Engineer: The target is a thioredoxin domain-containing protein from Shewanella, possibly just one domain of it: MIRRGLMLGLWLFAGSLTAAPLLTAQSLDARAAIMAGQRWVSICWSLDCPACIRELGELKSLLPQIDRERLLLINTDADADREQEQEQLLAQLGLTALPQLSFADGQEQQGRFLLDPSWYGELPRTFFIDESGNWKGKSGLVEQQWLRQWLTQDEASKQTAQQ

The starting nanobody, numbered sequentially like the target, is: QVQLVESGGGLVQPRGSLRLSCAASGFIDDLLLMSWYRQAPGKEREMVSTILANGVPINYSDSVKGRFTISRDNAKNTVYLHMNSLKPEDTAVYYCNALFLYGDPWGQGTQVTVSS

Predicted complex (target, then binder):
């Protein structure tokens, strides 16, 4: 339809990745529903965390080896004034196409509690989610090889590898 | 190997200005960001400002906001710290640091002294 063509044109302008959707119980549940039955990972990061930035930089070489929908990036800055800098960093790293959520402005404590009430907010922080939806958090850097093994060793990945 | 060389330090009067430069030599393709730190005598090293490899500043310490500006010439491997309205408490050795995918080299530092 002609109107869909115009909407696609407007989507190209709106498709510039200006801001990640907010982390809420609903957005987190929606992501978990998409990933149901599969292993996936959520990676927390901040502009104030150089170790996080290095970890994100290492993801680029991993992306061809995995289903990128299994990686969720969660920005923890909780500062709406820094959204453009966050987008600029992800663009520099080639990561803008990954699924993303961001803590709401001024709500760092609420975002942490929503993800894991026992987490003190230290970064880097990675959550590994298994096929049953159980979350396991790890603070500190995560080796890329371990991320790849985690994301490729579930039942769906085993069926693909046996072909 | 990447080496960082700071320059532009010196003795300056209060309310004066100074521009520090950090030149990176060597292979820089995996550069993620660069930062200025400073260390005053008897104090711990503290972050002053940080800039992404693409030239976007992302951090200033509260003590320098509005007075210092970090910038990068994208055509050159050089980062600048423009220091205005200098105070005696800005007296320190200023260090350049770069974060790469596989390393975080430091420069040797440049002395800034603000006298009364």
């Amino acid at each position: 339809m002609i109107r869909r063509g115009l909407m696609l044109g407007l989507w190209l302008f709106a498709g510039s990745l200006t801001a990640a959707p907010l982390l809420t119980a609903q957005s987190l549940d929606a992501r978990a529903a998409i990933m149901a039955g599969q292993r996936w990972v959520s990676i927390c990061w901040s502009l104030d965390c150089p170790a996080c930035i290095r970890e994100l930089g290492e993801l680029k070489s991993l992306l061809p080896q995995i289903d990128r929908e299994r990686l969720l990036l969660i920005n923890t800055d909780a500062d709406a004034d820094r959204e453009q800098e966050q987008e600029q960093l992800l663009a520099q790293l080639g990561l803008t196409a990954l699924p993303q959520l961001s803590f709401a402005d001024g709500q760092e404590q609420q975002g942490r509690f929503l993800l894991d009430p026992s987490w003190y907010g230290e970064l880097p922080r990675t959550f590994f989610i298994d096929e049953s939806g159980n979350w396991k958090g790890k603070s500190g850097l995560v080796e890329q090889q371990w991320l790849r093994q985690w994301l490729t060793q579930d039942e769906a990945s085993k069926q693909t590898a046996q072909q | 190997q990447v080496q960082l060389v700071e320059s532009g330090g010196g003795l300056v009067q209060p309310r004066g200005s100074l521009r520090l430069s950090c030149a990176a030599s060597g292979f820089i393709d995996d550069l993620l960001l660069m930062s200025w730190y400073r260390q005053a005598p008897g104090k711990e090293r503290e972050m002053v400002s940080t800039i992404l490899a693409n030239g976007v500043p992302i951090n200033y310490s509260d003590s320098v906001k509005g007075r210092f500006t970090i910038s990068r010439d994208n055509a050159k491997n050089t980062v600048y710290l423009h220091m205005n309205s200098l105070k005696p408490e800005d007296t320190a050795v200023y260090y350049c640091n770069a974060l790469f995918l596989y390393g975080d080299p430091w420069g040797q530092g440049t002395q800034v002294t603000v006298s009364s």

Analyst: Every structure and binding outcome here is a computational prediction, not a measurement.

Engineer: The first variant puts L33Y and N54I into the binder. Leu33 in CDR1 rests against target Ile53, and Asn54 in CDR2 makes a backbone hydrogen bond to target Gln92. What is the expected outcome?

Analyst: Probably much improved binding. Tyr33 stays against Ile53, while Ile54 keeps the backbone bond and adds packing against target Gln88 and Gln92. A nonpolar side chain may suit the carbon stems of those helical glutamines, though either mutation could be responsible. Both carry forward into the parent sequence.

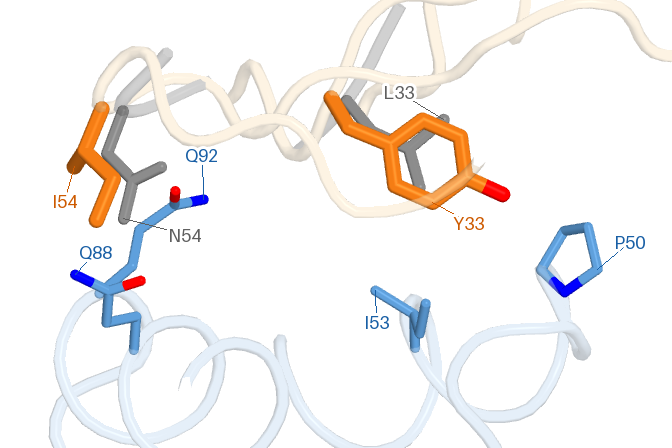
N54I and L33Y near target Pro50, Ile53, Gln88 and Gln92, with old side chains gray, new ones orange and target residues blue. The close-ups each come from a single predicted structure, whose polar contacts are dashed; a bond that most other predictions lack is treated as absent in the text.

Engineer: Next are N59S and G103N. Asn59 in CDR2 hydrogen-bonds to target loop residues Asp48 and Arg82, and the backbone of Gly103 in CDR3 bonds to target Arg54. Is binding up, down or flat?

Analyst: Flat, by prediction. Ser59 reaches the same two partners and Asn103 keeps the backbone bond. A hydroxyl can apparently stand in for the amide at 59, but the parent sequence stays as it is.

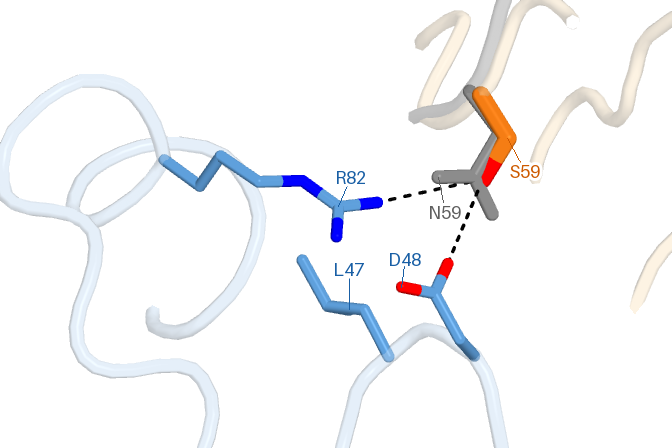
N59S beside target Leu47, Asp48 and Arg82.

Engineer: Take L52I with L99F. Leu52 in CDR2 lies against target Gln88 and Leu89, and Leu99 in CDR3 against target Pro50. Tighter, looser or the same?

Analyst: Predicted to be much looser, with no reliable binding pose, so both are dropped. Isoleucine branches closer to the backbone and phenylalanine is bulkier, so either might spoil a fit that suits leucine.

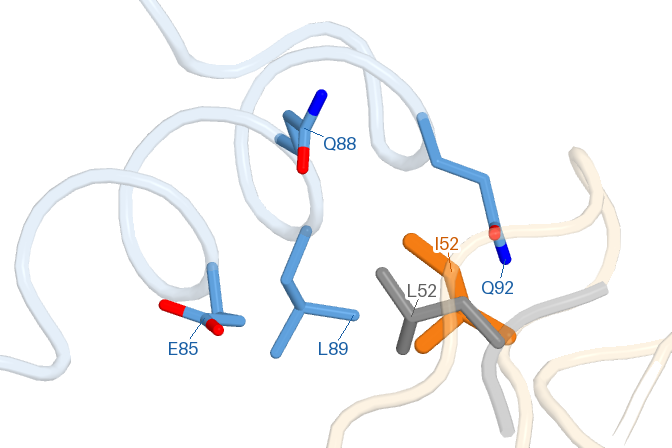
L52I beside target Glu85, Gln88, Leu89 and Gln92.

Engineer: Now L99W and L101R, both in CDR3. Leu99 touches target Pro50, while Leu101 lies over target Gly57 and Glu58 and bonds to Arg54 through its backbone. Where does this stand relative to the parent sequence?

Analyst: Far behind in the predictions, and its placement on the target is uncertain. A second aromatic at 99 suggests limited room by Pro50, but losing leucine's nonpolar cover over Gly57 could matter just as much.

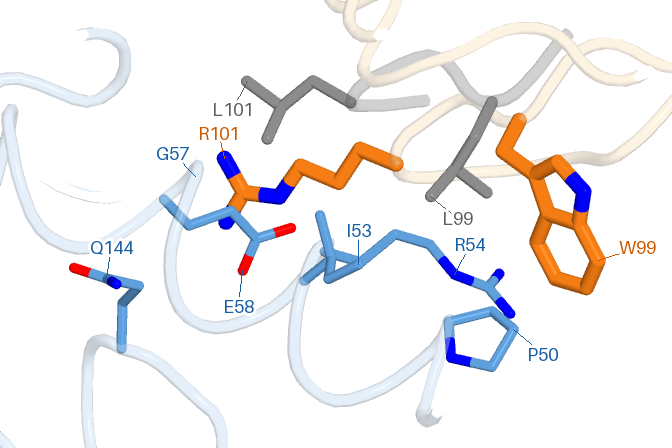
L101R and L99W with target Pro50, Ile53, Arg54, Gly57, Glu58 and Gln144.

Engineer: Also in CDR3, consider F100L and Y102R. Phe100 makes a backbone hydrogen bond to target Arg54, and Tyr102 only grazes target Glu58. Would they be worth keeping?

Analyst: Yes, predicted binding improves, and both join the parent sequence. Leu100 retains the backbone bond, and Arg102 forms a salt bridge with Glu58. Pairing a long, positive side chain with that acid is a plausible reason, although the leucine may contribute too.

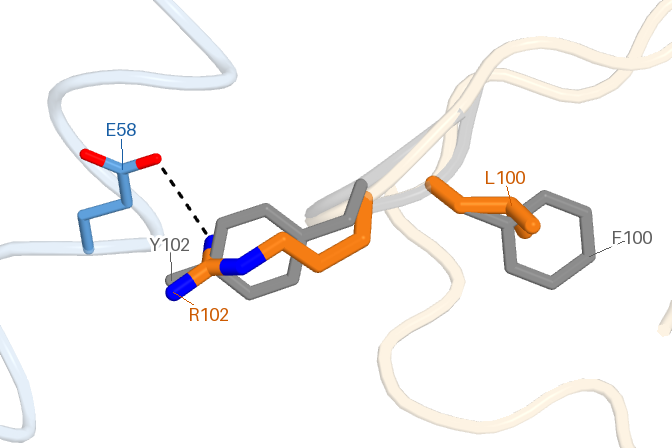
F100L and Y102R near target Glu58.

Engineer: What is expected of I58L with L100W? Ile58 in CDR2 packs against target Glu85 and makes a backbone bond to target Arg82. Leu100 has its backbone bond to target Arg54.

Analyst: Probably greatly diminished binding. Leu58 touches target Leu47 and Glu85 but loses the Arg82 bond. Trp100 keeps its Arg54 bond, yet neighboring Leu101 loses its own. The new shapes may nudge both loops out of alignment, so neither is kept.

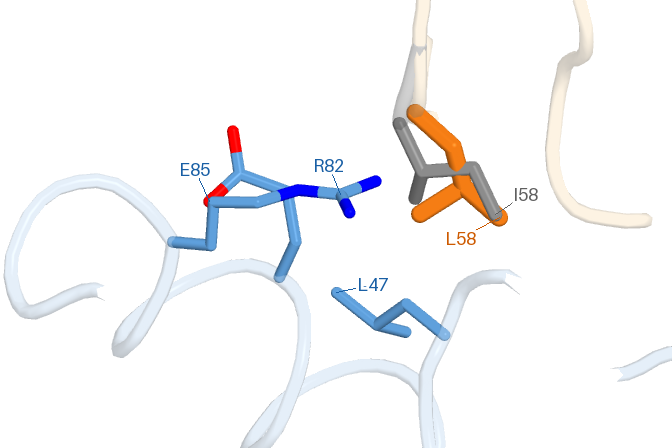
I58L beside target Leu47, Arg82 and Glu85.

Engineer: Then I58Y and D104F. Ile58 contacts target Arg82 and Glu85, and Asp104 in CDR3 just brushes target Arg54. Up, down or flat?

Analyst: Sharply down in the model. Tyr58, like leucine, packs against Leu47 and Glu85 without the Arg82 bond, and binder Ile54 loses contact with target Gln88. Phe104 remains at the fringe of Arg54. Isoleucine's shape at 58 may help seat CDR2, though removing a negative charge near Arg54 could also hurt.

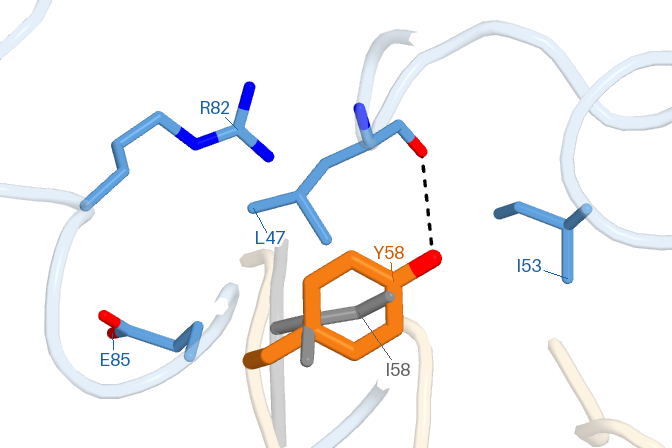
I58Y beside target Leu47, Ile53, Arg82 and Glu85.

Engineer: How about P57W with L101M? Pro57 in CDR2 has only marginal contact with target Glu85, and Leu101 engages target Arg54, Gly57 and Glu58. What is the verdict?

Analyst: Much looser, as computed, with no trustworthy pose. Proline may brace the loop despite touching so little, or flexible methionine may fit the helix less well than leucine.

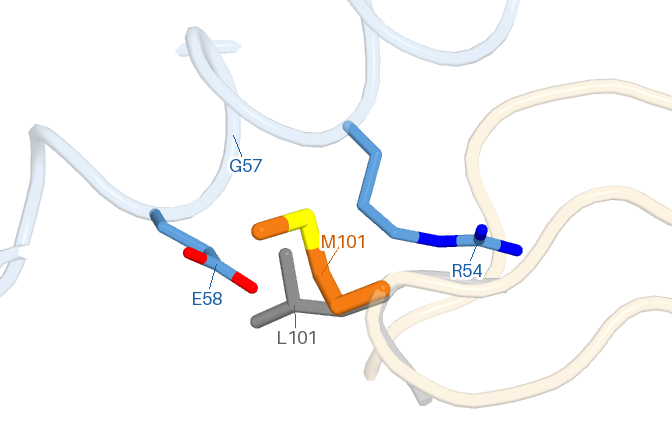
L101M, laid onto the earlier design's pose, with target Arg54, Gly57 and Glu58.

Engineer: L100Y and R102S change the residues that make a backbone bond to target Arg54 and the salt bridge to target Glu58, respectively. Where does this variant stand?

Analyst: Far behind the parent sequence in predicted binding. Tyr100 keeps the backbone bond, but Ser102 has no consistent contact with the target. That supports a role for the salt bridge, although restoring an aromatic at 100 clouds the comparison.

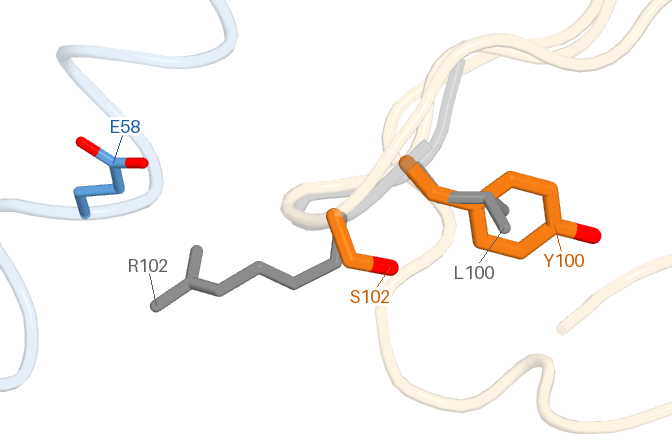
L100Y and R102S near target Glu58.

Engineer: Would Y33S with P57L be worth adopting? Tyr33 rests on target Ile53, and Pro57 skims target Glu85.

Analyst: No, predicted binding falls steeply and no convincing complex emerges. Serine is probably too small and polar to cover Ile53, and leucine lacks proline's constraint on the backbone. Either could account for it.

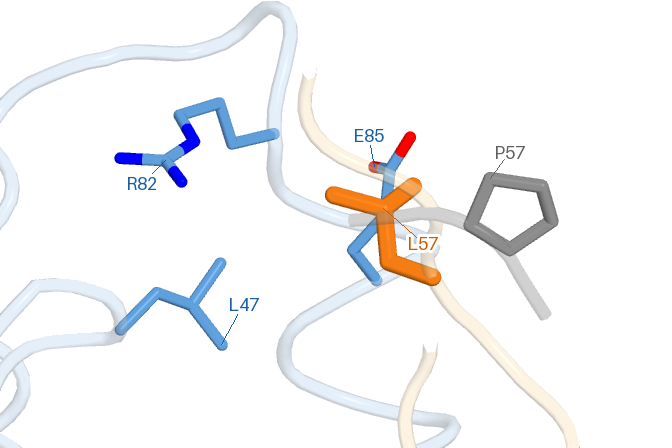
P57L, laid onto the earlier design's pose, with target Leu47, Arg82 and Glu85.

Engineer: Y33D and L100R introduce charges where Tyr33 meets target Ile53 and where the Leu100 backbone meets target Arg54. What is the expected result?

Analyst: Probably far weaker binding, and the pose is unresolved. Aspartate would put a charge against a nonpolar side chain, while arginine at 100 might repel Arg54.

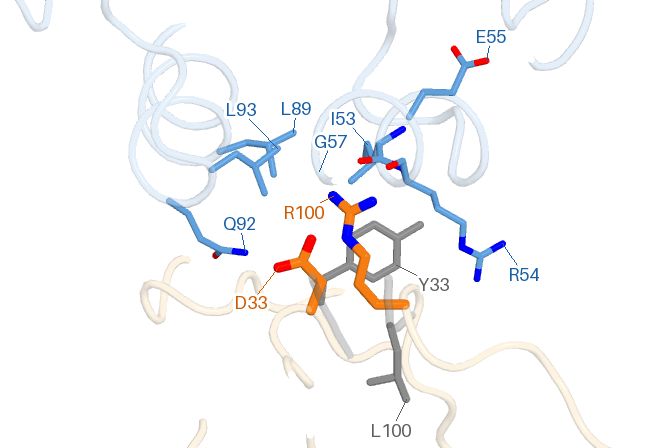
L100R and Y33D, laid onto the earlier design's pose, with target residues including Ile53, Arg54, Leu89 and Leu93.

Engineer: Next, I58P and D104E. Ile58 has its backbone bond to target Arg82 and packing on Glu85, while Asp104 lightly touches target Arg54. Up, down or flat?

Analyst: Far down, by prediction, with no dependable pose. Proline restricts the backbone and has no amide hydrogen, which could disrupt CDR2. Glutamate preserves the charge at 104, so it seems the less likely cause, but it isn't tested alone.

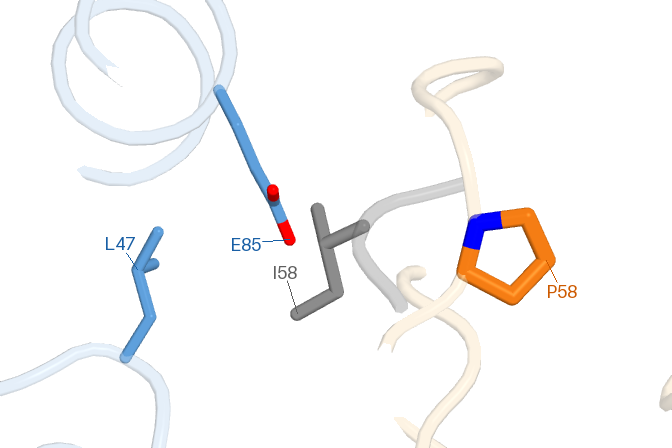
I58P beside target Leu47 and Glu85.

Engineer: L52F and A53I are neighbors in CDR2. Leu52 sits against target Gln88 and Leu89, and the Ala53 backbone bonds to target Gln92. Tighter, looser or the same?

Analyst: Expected to be far looser, and the binder can't be placed with confidence. Both mutations add bulk where the loop lies close to a target helix, so crowding is a reasonable guess.

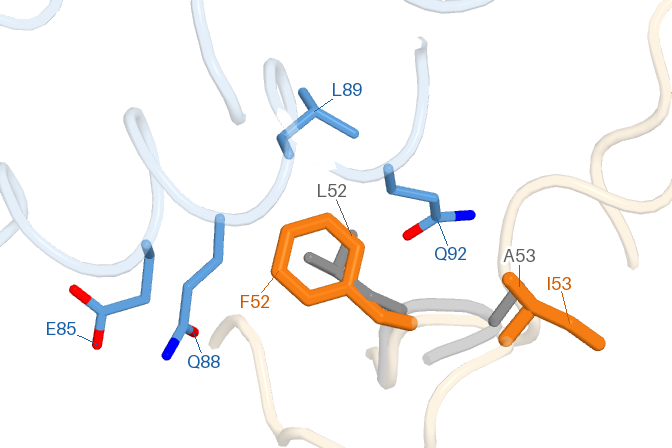
L52F and A53I with target Glu85, Gln88, Leu89 and Gln92.

Engineer: Consider L52N with P57H. Leu52 covers target Gln88 and Leu89, and Pro57 is at the edge of target Glu85. How does it compare with the parent sequence?

Analyst: It is predicted to trail by a wide margin, again without a credible pose. Asparagine would set a polar amide against nonpolar Leu89. This is also the third proline replacement at 57 to fare badly, though each comes with another mutation.

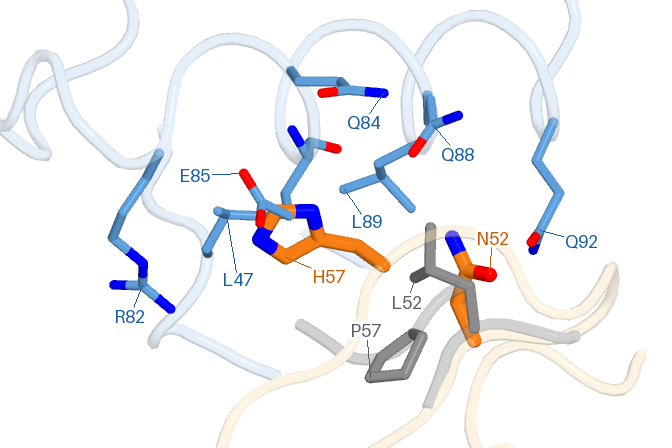
L52N and P57H, laid onto the earlier design's pose, with target residues including Arg82, Glu85, Gln88 and Leu89.

Engineer: In CDR3, Leu100 and Gly103 each make a backbone hydrogen bond to target Arg54. Would L100G with G103H be worth keeping?

Analyst: No, modelled binding declines, though less drastically. Gly100 keeps its bond, but His103 only brushes Arg54. Binder Asp104 gains a salt bridge to Arg54 and Asn59 picks up a hydrogen bond to target Arg82, evidently without compensating. The lost backbone bond or a floppier loop may be responsible.

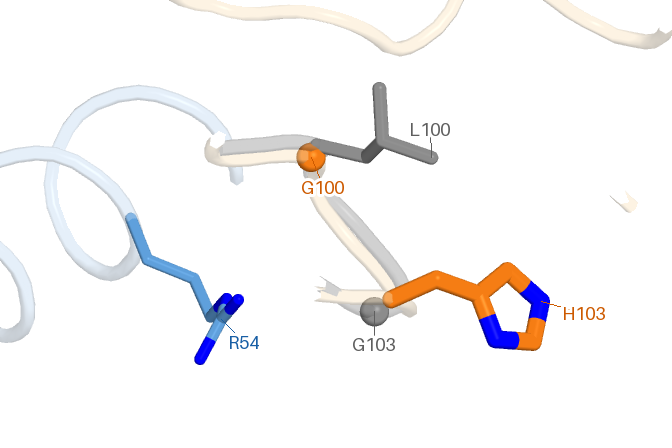
L100G and G103H near target Arg54.

Engineer: What is expected from L32F and A53P? Leu32 in CDR1 packs against target Ile53 and Arg54, and both it and binder Ala53 make backbone bonds to target Gln92.

Analyst: Probably much poorer binding, with no well-supported pose. Phenylalanine may be too large for a spot that touches two target helices, and proline could distort the backbone facing Gln92.

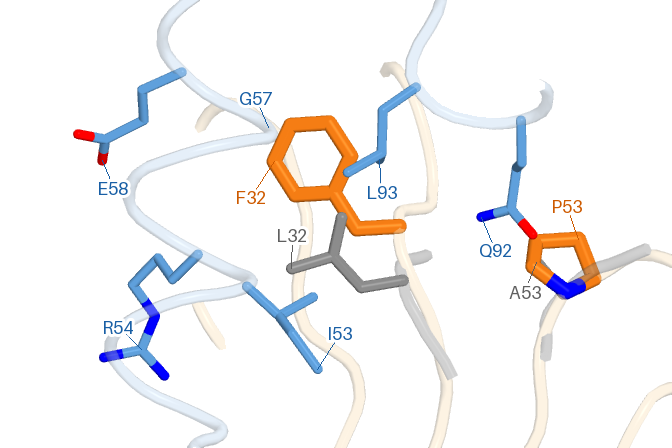
L32F and A53P with target Ile53, Arg54, Gly57, Glu58, Gln92 and Leu93.

Engineer: Which design is best overall?

Analyst: The one carrying L33Y, N54I, F100L and Y102R. Its predicted binding is far better than the start's, and its modelled interface is confident: QVQLVESGGGLVQPRGSLRLSCAASGFIDDLLYMSWYRQAPGKEREMVSTILAIGVPINYSDSVKGRFTISRDNAKNTVYLHMNSLKPEDTAVYYCNALLLRGDPWGQGTQVTVSS

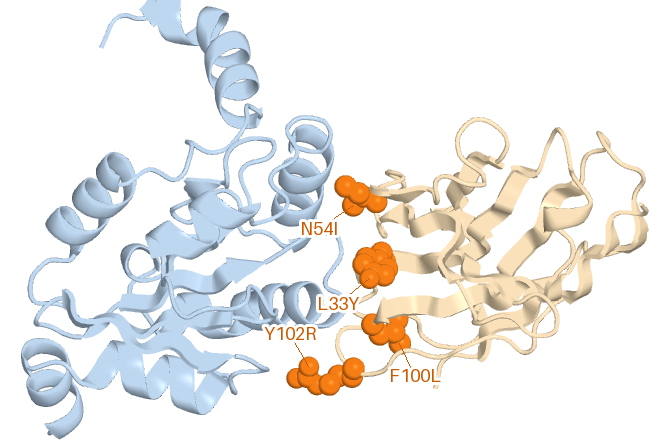
The whole final complex, with the target pale blue, the binder pale orange and side chains that differ from the start as orange spheres.

Engineer: What does this target want from a binder?

Analyst: The predictions favor fitted, largely nonpolar packing on two helices, anchored by backbone hydrogen bonds. On one helix, binder Leu32, Tyr33 and Leu99 cover target Ile53, Leu99 also meets Pro50, and Leu101 lies over Gly57 and Glu58. Target Arg54 bonds to the binder backbone at 100, 101 and 103, while Glu58 suits a long, positive partner such as Arg102.

On the other helix, binder Leu52, Ile54 and Val56 pack along target Gln88, Leu89 and Gln92, with Gln92 bonding to the binder backbone at 32, 53 and 54. Binder Ile58 spans target Glu85 and Arg82, and a small polar residue at 59, asparagine or serine, reaches target Asp48.

The predictions argue against aromatics at 32, 52 and 99, small polar or charged residues at 33, and replacing binder Ala53, Pro57, Ile58 or Leu101. Since every variant pairs two mutations, these preferences are inferences, and none is established for a single position.